Mutational analysis of a minibinder against N-(5'-phosphoribosyl)anthranilate isomerase

The starting design is a helical minibinder of 68 residues that lies against a mostly helical surface of its target, N-(5'-phosphoribosyl)anthranilate isomerase from Sphingobacteriaceae. All structures and binding outcomes here are computed predictions, not experimental measurements.

Target sequence: MILKVCGMREPDNIRELVELQPDYIGFIFYPHSSRFAGKLDLTTIGQIPAHVKKTGVFVDEAMDTMADEVIQYNLDAIQLHGSESPEFCRSFKKFLHNMQTEKHVELIKAFGIHEGFDFTALDAYEDFVDYFLFDTSTAGHGGSGQTFDWNILQHYHGTKQYFLSGGLSPDNIDAVRSLKDVRLHGLDLNSKYEHEPALKDIDKIRETFDKIRALRIKK

Starting design: ESRLARLNRRNQSLLREFFREVRERRERLAAELDDSDPADAAFAKGAAADDFLDYVQPLMRDFFRRRQ

Here is the predicted structure of the unmutated complex.
């Protein structure tokens, strides 16, 4: 099971999280988010081990702006959490490829899941993104702190692997282990693991990491 | 440090400078109220991906030409 922790900001908080060896660490570059990363400390980012994938999260942002952040922070992944179209994803994938960076930058397309969500809409994205991310649908962009009904995923008939996001907490993480879907790639932890927005409770995260890793599914 | 690693850092520095110029151009055009060029108007609004690549290609060519 892949473990992702999103919404990081503070240098000491990032360093402590890295000691838990997450697979992905996320930084939100959407100015209206209470978890907006702002300008990250370059020394702290540069010290993140290479096996921890640095993820930039954006909402309807311009390609050149996102690409600049990829270079500035040596990002390994871009999470598109807005209304980005399949055509946007196709062109952005091409744009990133043409940048001739030393590594593949992963594209993660996020969707707000709700009752009645049309999973056939995902078909057009299939060839242009590396992963989906399924989050709880809200009036805003992410961060509601509630889970969606995971039985809705029975209507997802595609093969693209996904991150499960939205309201994950120590109280519901055991139910995730019962979700037997080979397409489930990873878990995205955020708002229920905080002392306050963008300041993660490391002990709480460690508890969840220890539970998930006890299954020997991440080595 | 290898010669290839130095070349990669040089190219990344130039790309970041180019992206800064593209952003500054977009911000200037977005501040203009009556843009008569449809391509400039679409670019200023952060419009669709295919138009973006076509719009920035000549700018990239000019940017790197000026540095040769």
């Amino acid at each position: 099971m892949i473990l992702k922790v999103c919404g990081m900001r503070e240098p000491d908080n990032i360093r402590e999280l890295v000691e838990l060896q997450p697979d992905y660490i996320g930084f939100i570059f959407y100015p209206h988010s209470s978890r907006f990363a702002g300008k990250l400390d370059l020394t702290t980012i540069g010290q993140i081990p290479a096996h921890v994938k640095k993820t930039g999260v954006f909402v309807d942002e311009a390609m050149d702006t996102m690409a600049d952040e990829v270079i500035q922070y040596n990002l390994d992944a871009i999470q598109l959490h807005g209304s980005e179209s399949p055509e946007f994803c196709r062109s952005f994938k091409k744009f990133l490829h043409n940048m001739q960076t030393e590594k593949h930058v992963e594209l993660i397309k996020a969707f707000g899941i709700h009752e009645g969500f049309d999973f056939t809409a995902l078909d057009a994205y299939e060839d242009f993104v590396d992963y989906f991310l399924f989050d709880t649908s809200t009036a805003g962009h992410g961060g509601s702190g509630q889970t969606f009904d995971w039985n809705i995923l029975q209507h997802y008939h595609g093969t693209k692997q996904y991150f499960l996001s939205g309201g994950l907490s120590p109280d519901n993480i055991d139910a995730v282990r019962s979700l037997k879907d080979v397409r489930l790639h990873g878990l995205d932890l955020n708002s229920k693991y905080e002392h306050e927005p963008a300041l993660k409770d490391i002990d709480k995260i460690r508890e969840t990491f220890d539970k998930i890793r006890a299954l020997r599914i991440k080595k | 440090e290898s010669r290839l690693a130095r070349l990669n850092r040089r190219n990344q520095s130039l790309l970041r400078e180019f992206f800064r110029e593209v952003r500054e151009r977009r911000e200037r055009l977005a501040a203009e109220l009556d843009d008569s060029d449809p391509a400039d108007a679409a670019f200023a609004k952060g419009a669709a991906a295919d138009d973006f690549l076509d719009y920035v290609q000549p700018l990239m060519r000019d940017f790197f030409r000026r540095r040769q």

Binder helix 2 supplies much of the interface. Its Phe19 rests among target Asp64, Ala67, Asp68, Ile71, Phe95 and Met99, while its Gln12 and Leu15 lean on target Ile71. On the same helix, Arg16 and Arg23 form salt bridges with target Asp68, and Arg26 with target Asp64. From helix 4, binder Phe52 and Leu53 both meet target Phe95. The site thus combines a hydrophobic patch with an acidic edge. Each trial mutates the binder and is compared with the baseline, the best design up to that point.

1. Arg20Gln and Leu33Arg together give a large predicted gain and enter the baseline. Neither position 20, in helix 2, nor position 33, in a loop, holds a stable target contact before or after. Elsewhere, binder Ser2 and Asn8 gain hydrogen bonds to the backbone of target Asn98 and Met99, respectively, and binder Leu4 settles against target Phe95. Binder Phe19, Arg23 and Ala49 lose their respective interactions with target Ile71, Asp68 and Phe88. The benefit appears indirect, perhaps a shift in seating, and cannot be assigned to either mutation.

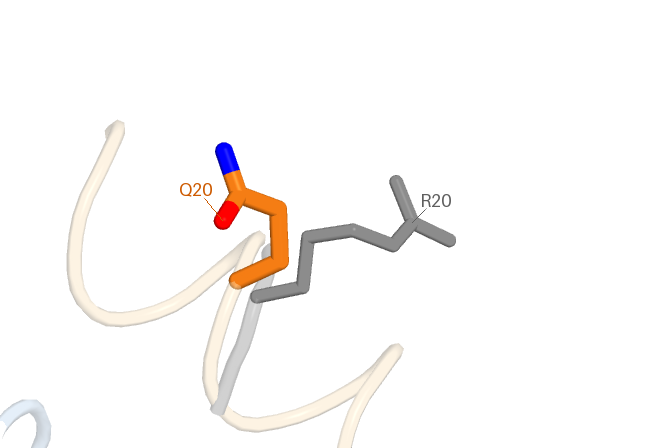
Arg20Gln, with no target residue near enough to draw; close-ups show the old side chain in gray, the new in orange and any target residues in blue. Only one of the repeated predictions is pictured each time, with dashes for its possible hydrogen bonds; the description keeps to bonds found in a majority of the models.

2. Leu15Ile with Ala47Leu is predicted to be strongly deleterious. In the baseline, Leu15 of helix 2 rests on target Ile71, and the binder's loop residue Ala47 grazes target Phe88. The variant cannot be placed reliably, so its contacts are unknown. Branching nearer the backbone at 15 or added bulk at 47 may spoil the fit, even though both positions stay hydrophobic.

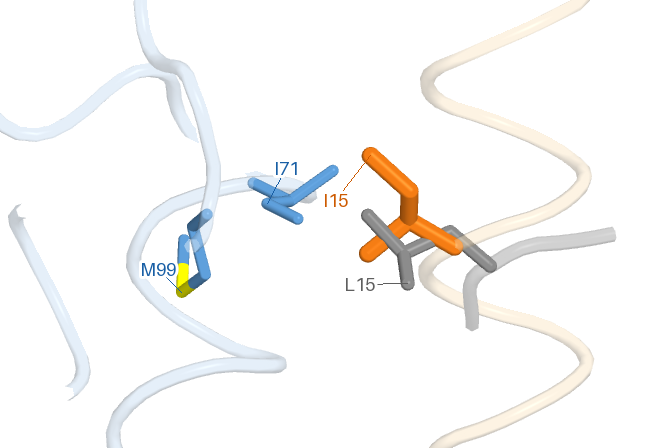
Leu15Ile beside target Ile71 and Met99.

3. Ser2Thr, Asn8Tyr and Leu53Ala produce a large predicted loss. Beforehand, binder Ser2 hydrogen-bonds to target Asn98, binder Asn8 to target Gln100 and the Met99 backbone, and binder Leu53 lies against target Lys94, Phe95 and Asn98. No dependable arrangement emerges afterward. Alanine would cover much less of the target than leucine, but this trial cannot separate that effect from the N-terminal changes.

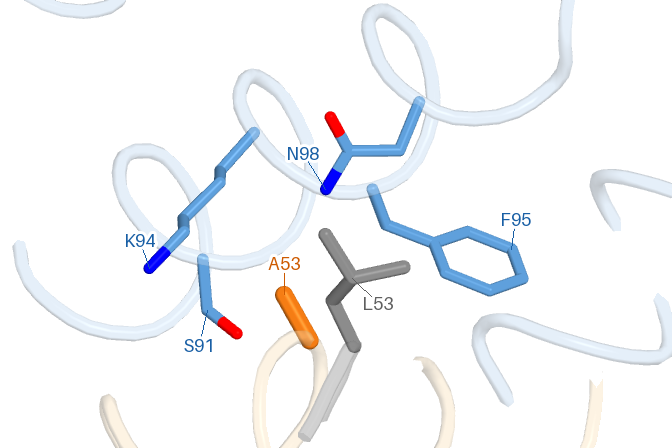
Leu53Ala with target Ser91, Lys94, Phe95 and Asn98.

4. With Phe19Leu, Val22Lys and Gly46Ala, the design is much less likely to bind, by the model. Binder Phe19 ordinarily spans target Asp64, Ala67, Asp68, Phe95 and Met99, binder Val22 abuts target Asp64, and binder Gly46 skims target Ala62, Met63 and Phe88. The variant's position is uncertain. Leucine may underfill the space left by the ring, while the larger residues at 22 and 46 could crowd their surroundings.

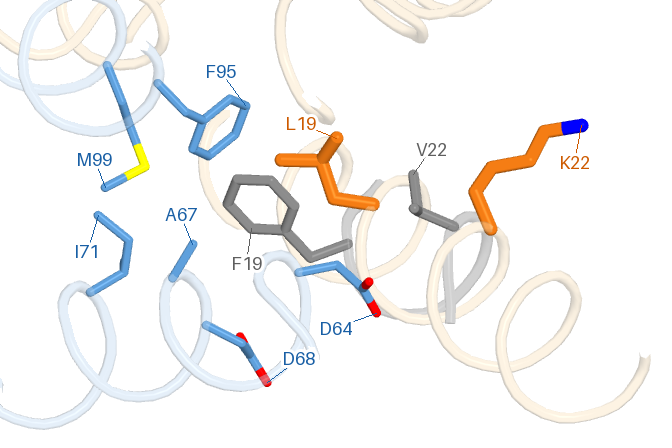
Phe19Leu and Val22Lys, overlaid on the baseline pose, with target Asp64, Ala67, Asp68, Ile71, Phe95 and Met99.

5. Arg16Ser, Ala49His and Asp51Tyr are predicted to be markedly deleterious. Binder Arg16 forms a salt bridge with target Asp68, lies along target Ile71 and hydrogen-bonds to target Gln72; serine keeps only a faint contact with the aspartate. In the binder loop, His49 reaches target Glu87, but Tyr51 finds no lasting partner. Binder Leu53 also loses its packing against target Lys94 and Asn98. Removing a long, positive side chain from the acidic edge plausibly contributes.

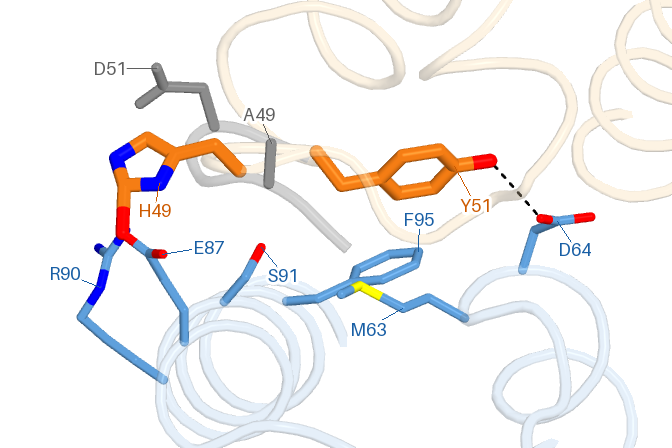
Ala49His and Asp51Tyr near target Glu87, Arg90, Ser91 and Phe95.

6. Ser2Thr, Asn8Trp and Phe52Leu bring a large predicted loss. Binder Phe52, in helix 4, normally sits against target Met63, Asp64 and Phe95, and the model cannot settle on a placement for the variant. Leucine offers less surface than the aromatic ring, and tryptophan may not reproduce the hydrogen bonds of binder Asn8. Their separate effects remain unresolved.

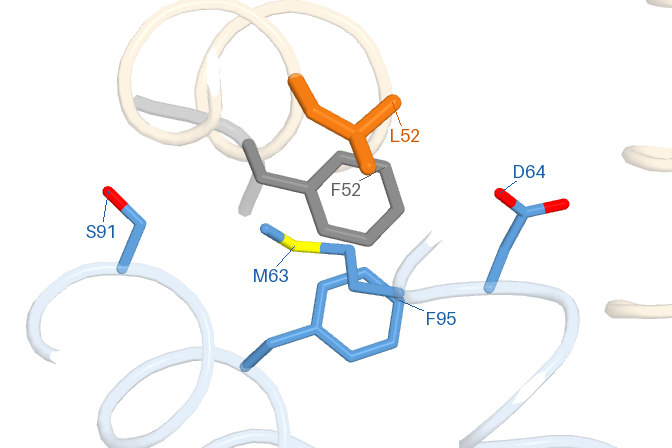
Phe52Leu among target Met63, Asp64, Ser91 and Phe95.

7. Arg9Asp and Gly46Glu make binding far less likely, by the model. Both original residues are peripheral: binder Arg9 brushes target Glu102, and binder Gly46 lies near target Ala62, Met63 and Phe88. These light contacts do not explain the result, and the variant has no reliable docking. One possibility is that added negative charge is repelled by an already acidic surface.

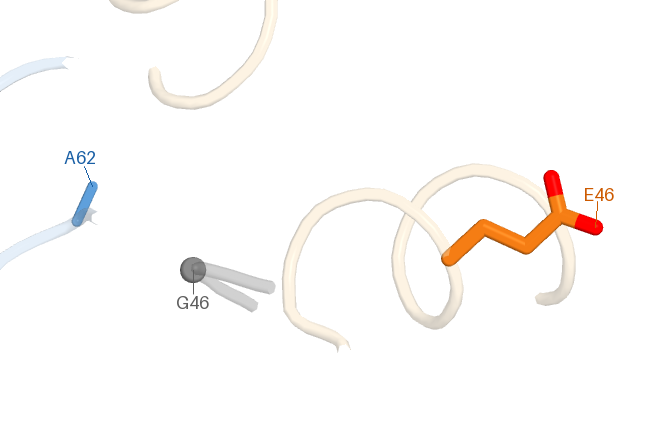
Gly46Glu, overlaid on the baseline pose, near target Ala62.

8. Ser2Thr, Gln12Pro and Phe43Leu are predicted to be beneficial, and all three are carried forward. Binder Thr2 keeps the hydrogen bond to the backbone of target Asn98 and trades the side-chain bond for packing, which suits its extra methyl group. Binder Pro12 retains only slight contact with target Ile71, and Leu43 in helix 3 gives up a marginal contact with target Asp64. Meanwhile, binder Leu4 gains target Asn98 and Met99, and binder Phe19 exchanges target Asp68 for Ile71. Better hydrophobic packing may underlie the gain, though no single mutation is isolated.

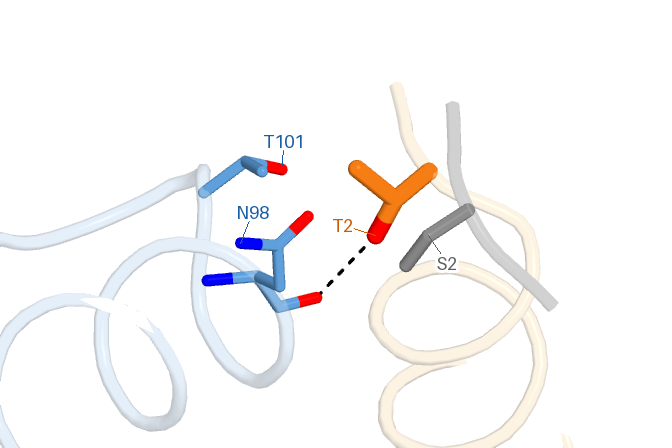
Ser2Thr beside target Asn98 and Thr101.

9. Arg9Asn with Leu53Gln leads to a large predicted loss. Binder position 9 just reaches target Glu102 with either side chain. The clearer change is at binder position 53, where leucine nestles against target Lys94, Phe95 and Asn98 but glutamine only skims the latter two. A polar amide is probably a poor substitute beside an aromatic ring and the aliphatic stem of a lysine.

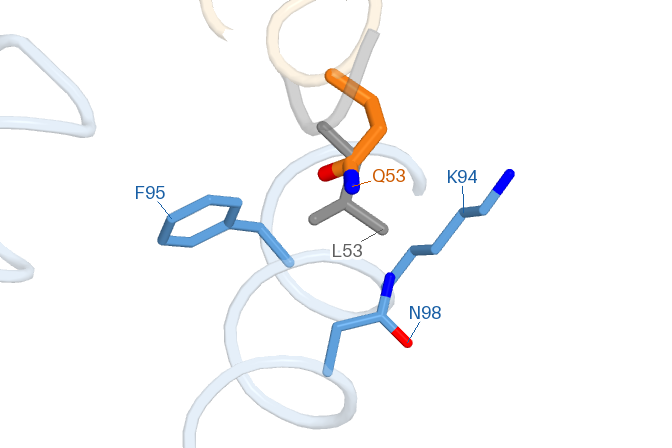
Leu53Gln with target Lys94, Phe95 and Asn98.

10. The pair Leu15Lys and Phe52Trp is predicted to be strongly deleterious. In the baseline, binder Leu15 covers target Ile71, while binder Phe52 meets target Met63, Asp64 and Phe95 and hydrogen-bonds through its backbone to target Ser91. The new contacts cannot be read with confidence. Lysine would put a charge against a nonpolar side chain, and tryptophan may be too large for the space that phenylalanine occupies.

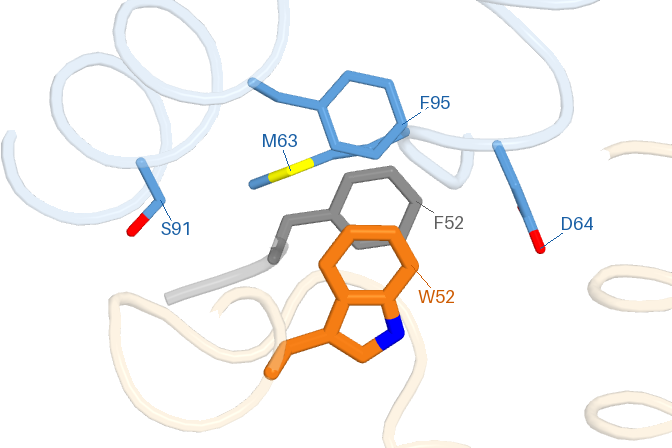
Phe52Trp among target Met63, Asp64, Ser91 and Phe95.

11. Phe19Trp, Arg23Gln and Phe52Thr leave the design much less likely to bind, by the model. Binder Arg23 is only loosely near target Asp64 and Thr65, whereas both phenylalanines press against target Asp64 and Phe95. No convincing complex is obtained. Enlarging one ring while replacing the other with a small polar group could disrupt the hydrophobic center of the interface.

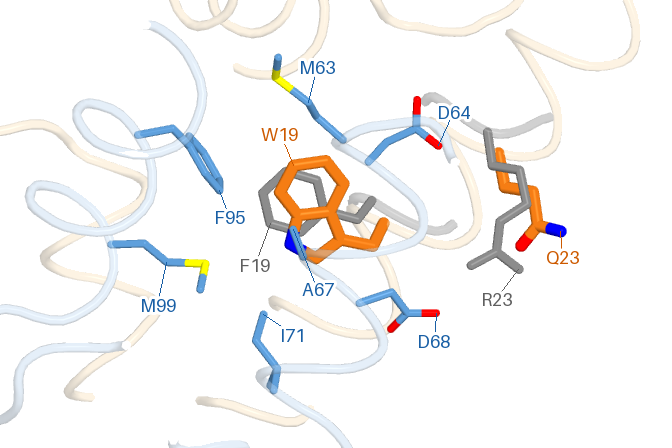
Phe19Trp and Arg23Gln, overlaid on the baseline pose, with target residues including Asp64, Ala67, Ile71 and Phe95.

12. For Leu4Val, Leu53Ala and Asp54Glu, the result is a large predicted loss. Binder Leu4, in helix 1, contacts target Phe95, Asn98 and Met99, overlapping the patch covered by binder Leu53; binder Asp54 has no persistent target partner. The variant's binding mode is unresolved, but shortening both leucines would be expected to leave that patch poorly covered.

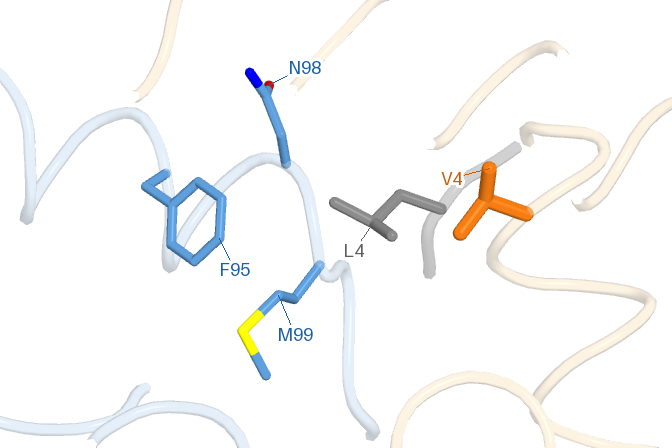
Leu4Val beside target Phe95, Asn98 and Met99.

13. Arg26Lys, Asp51Gln and Phe52Asn are predicted to be highly deleterious. Binder Arg26 lies on target Ala62, pairs with target Asp64 and hydrogen-bonds to target Thr65, while binder Asp51 forms a salt bridge with target Lys94. The variant lacks a trustworthy placement. Each mutation has a plausible cost: lysine keeps the charge but loses arginine's forked hydrogen-bonding group, glutamine removes a negative charge, and asparagine removes an aromatic surface.

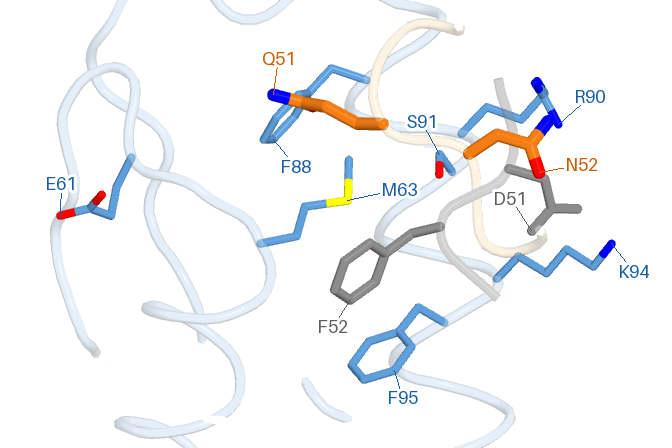
Asp51Gln and Phe52Asn, overlaid on the baseline pose, with target residues including Met63, Ser91, Lys94 and Phe95.

14. Asn8Tyr, Arg23Ala and Ala48Gln yield a predicted gain and join the baseline. Binder Tyr8 replaces asparagine's hydrogen bonds with packing against target Ile71, Met99 and Gln100 and a hydrogen bond to target Asn74. A ring tipped with a hydroxyl seems suited to this boundary between nonpolar and polar surface. Binder Gln48 newly rests on target Phe88, and binder Ala23 stays as marginal as the arginine it replaces. Elsewhere, binder Leu15 gains target Met99, binder Leu4 loses target Asn98, and binder Ala5 loses target Asn98 and Thr101. Credit belongs to the combination. The presence of Thr2 and Tyr8 here points toward Leu53Ala as the liability in trial 3, although the backgrounds differ.

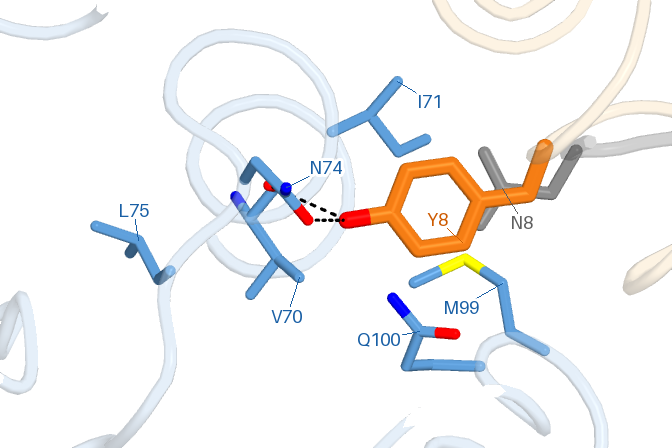
Asn8Tyr with target Val70, Ile71, Asn74, Leu75, Met99 and Gln100.

15. With Leu4Phe, Phe19Asn and Leu53Phe, binding is far less likely, by the model. Binder Phe19 had covered target Asp64, Ala67, Ile71 and Phe95, with binder Leu4 on target Phe95 and Met99 and binder Leu53 on target Lys94 and Asn98. The variant cannot be positioned with confidence. A small amide at 19 probably leaves a gap, and the new rings may not fit where the leucines did.

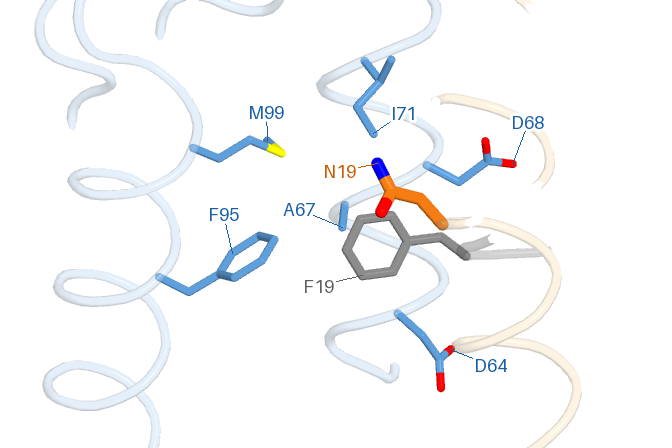
Phe19Asn, overlaid on the baseline pose, with target Asp64, Ala67, Asp68, Ile71, Phe95 and Met99.

16. Arg9Ile, Pro12Ala and Phe19Tyr give a large predicted loss. In this baseline, binder Arg9 lies against target Glu102 and binder Pro12 grazes target Ile71. With no reliable geometry for the variant, the cause is uncertain. Tyrosine might bury an unpaired hydroxyl near target Ala67 and Phe95, while isoleucine removes a positive charge beside a glutamate.

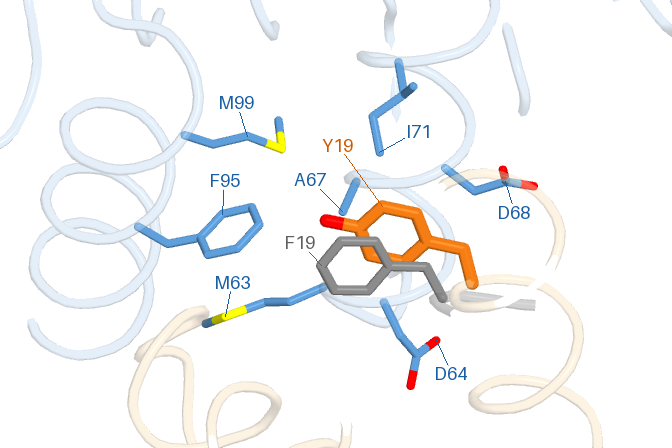
Phe19Tyr, overlaid on the baseline pose, with target residues including Met63, Ala67, Ile71 and Phe95.

17. Val22Arg, Ala47Ser and Ala49Thr are predicted to be strongly deleterious. Binder Val22 sits against target Asp64, and both loop alanines lightly contact target Met63. The model gives no clear placement for the variant. Although arginine complements aspartate in charge, this outcome and that of trial 4 would fit a lack of room for long side chains at 22. The added hydroxyls near a methionine could also matter.

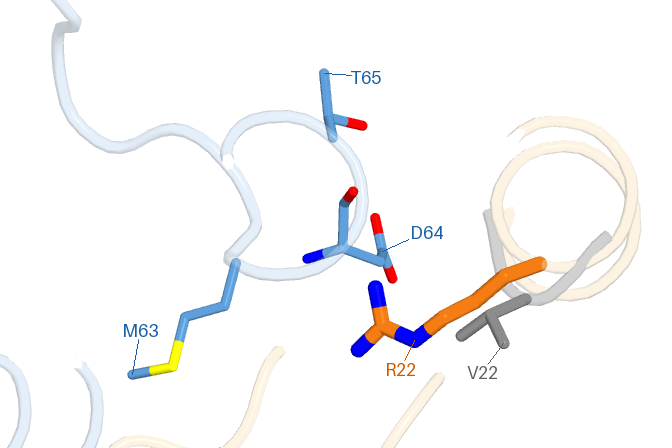
Val22Arg, overlaid on the baseline pose, beside target Met63, Asp64 and Thr65.

The best design overall comes from trial 14 and carries Ser2Thr, Asn8Tyr, Gln12Pro, Arg20Gln, Arg23Ala, Leu33Arg, Phe43Leu and Ala48Gln. It shows a large predicted gain over the start, and its interface is modelled with confidence.

Final design: ETRLARLYRRNPSLLREFFQEVAERRERLAAERDDSDPADAALAKGAQADDFLDYVQPLMRDFFRRRQ

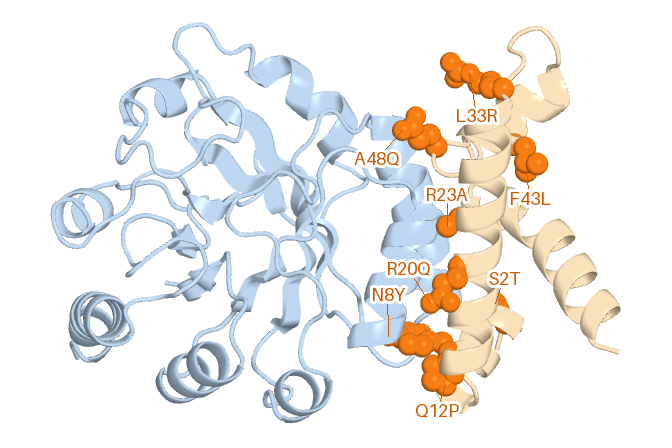
The whole final complex, with the target in pale blue, the binder in pale orange and side chains that differ from the start as orange spheres.

The predictions favor a binder that covers the target's Met63, Ala67, Ile71, Phe95 and Met99 with closely fitted hydrophobic side chains. Here that means phenylalanine at binder positions 19 and 52 and leucine at 4 and 15, with Leu53 alongside on target Lys94 and Asn98. At the rim, they favor residues that can both pack and hydrogen-bond: binder Tyr8 between target Ile71 and Asn74, Thr2 at target Asn98, and Gln48 on target Phe88.

Around this patch, the favored design matches the target's charges. Binder Arg16 and Arg26 pair with target Asp68 and Asp64, binder Asp51 pairs with target Lys94, and binder Arg9 lies against target Glu102. Binder Gln20 also hydrogen-bonds to target Asp68 in the final complex, whereas the arginine at binder position 23 appears dispensable.

Because every trial combines mutations, the cautions for single binder positions are inferences. The predictions disfavor smaller, larger or more polar replacements for Phe19 and Phe52, shortened or aromatic residues at 4 and 53, glutamine at 53, and isoleucine or lysine at 15. They also argue against long charged side chains in place of Val22, acidic residues at 9 and 46, and giving up the salt bridges made by positions 16, 26 and 51.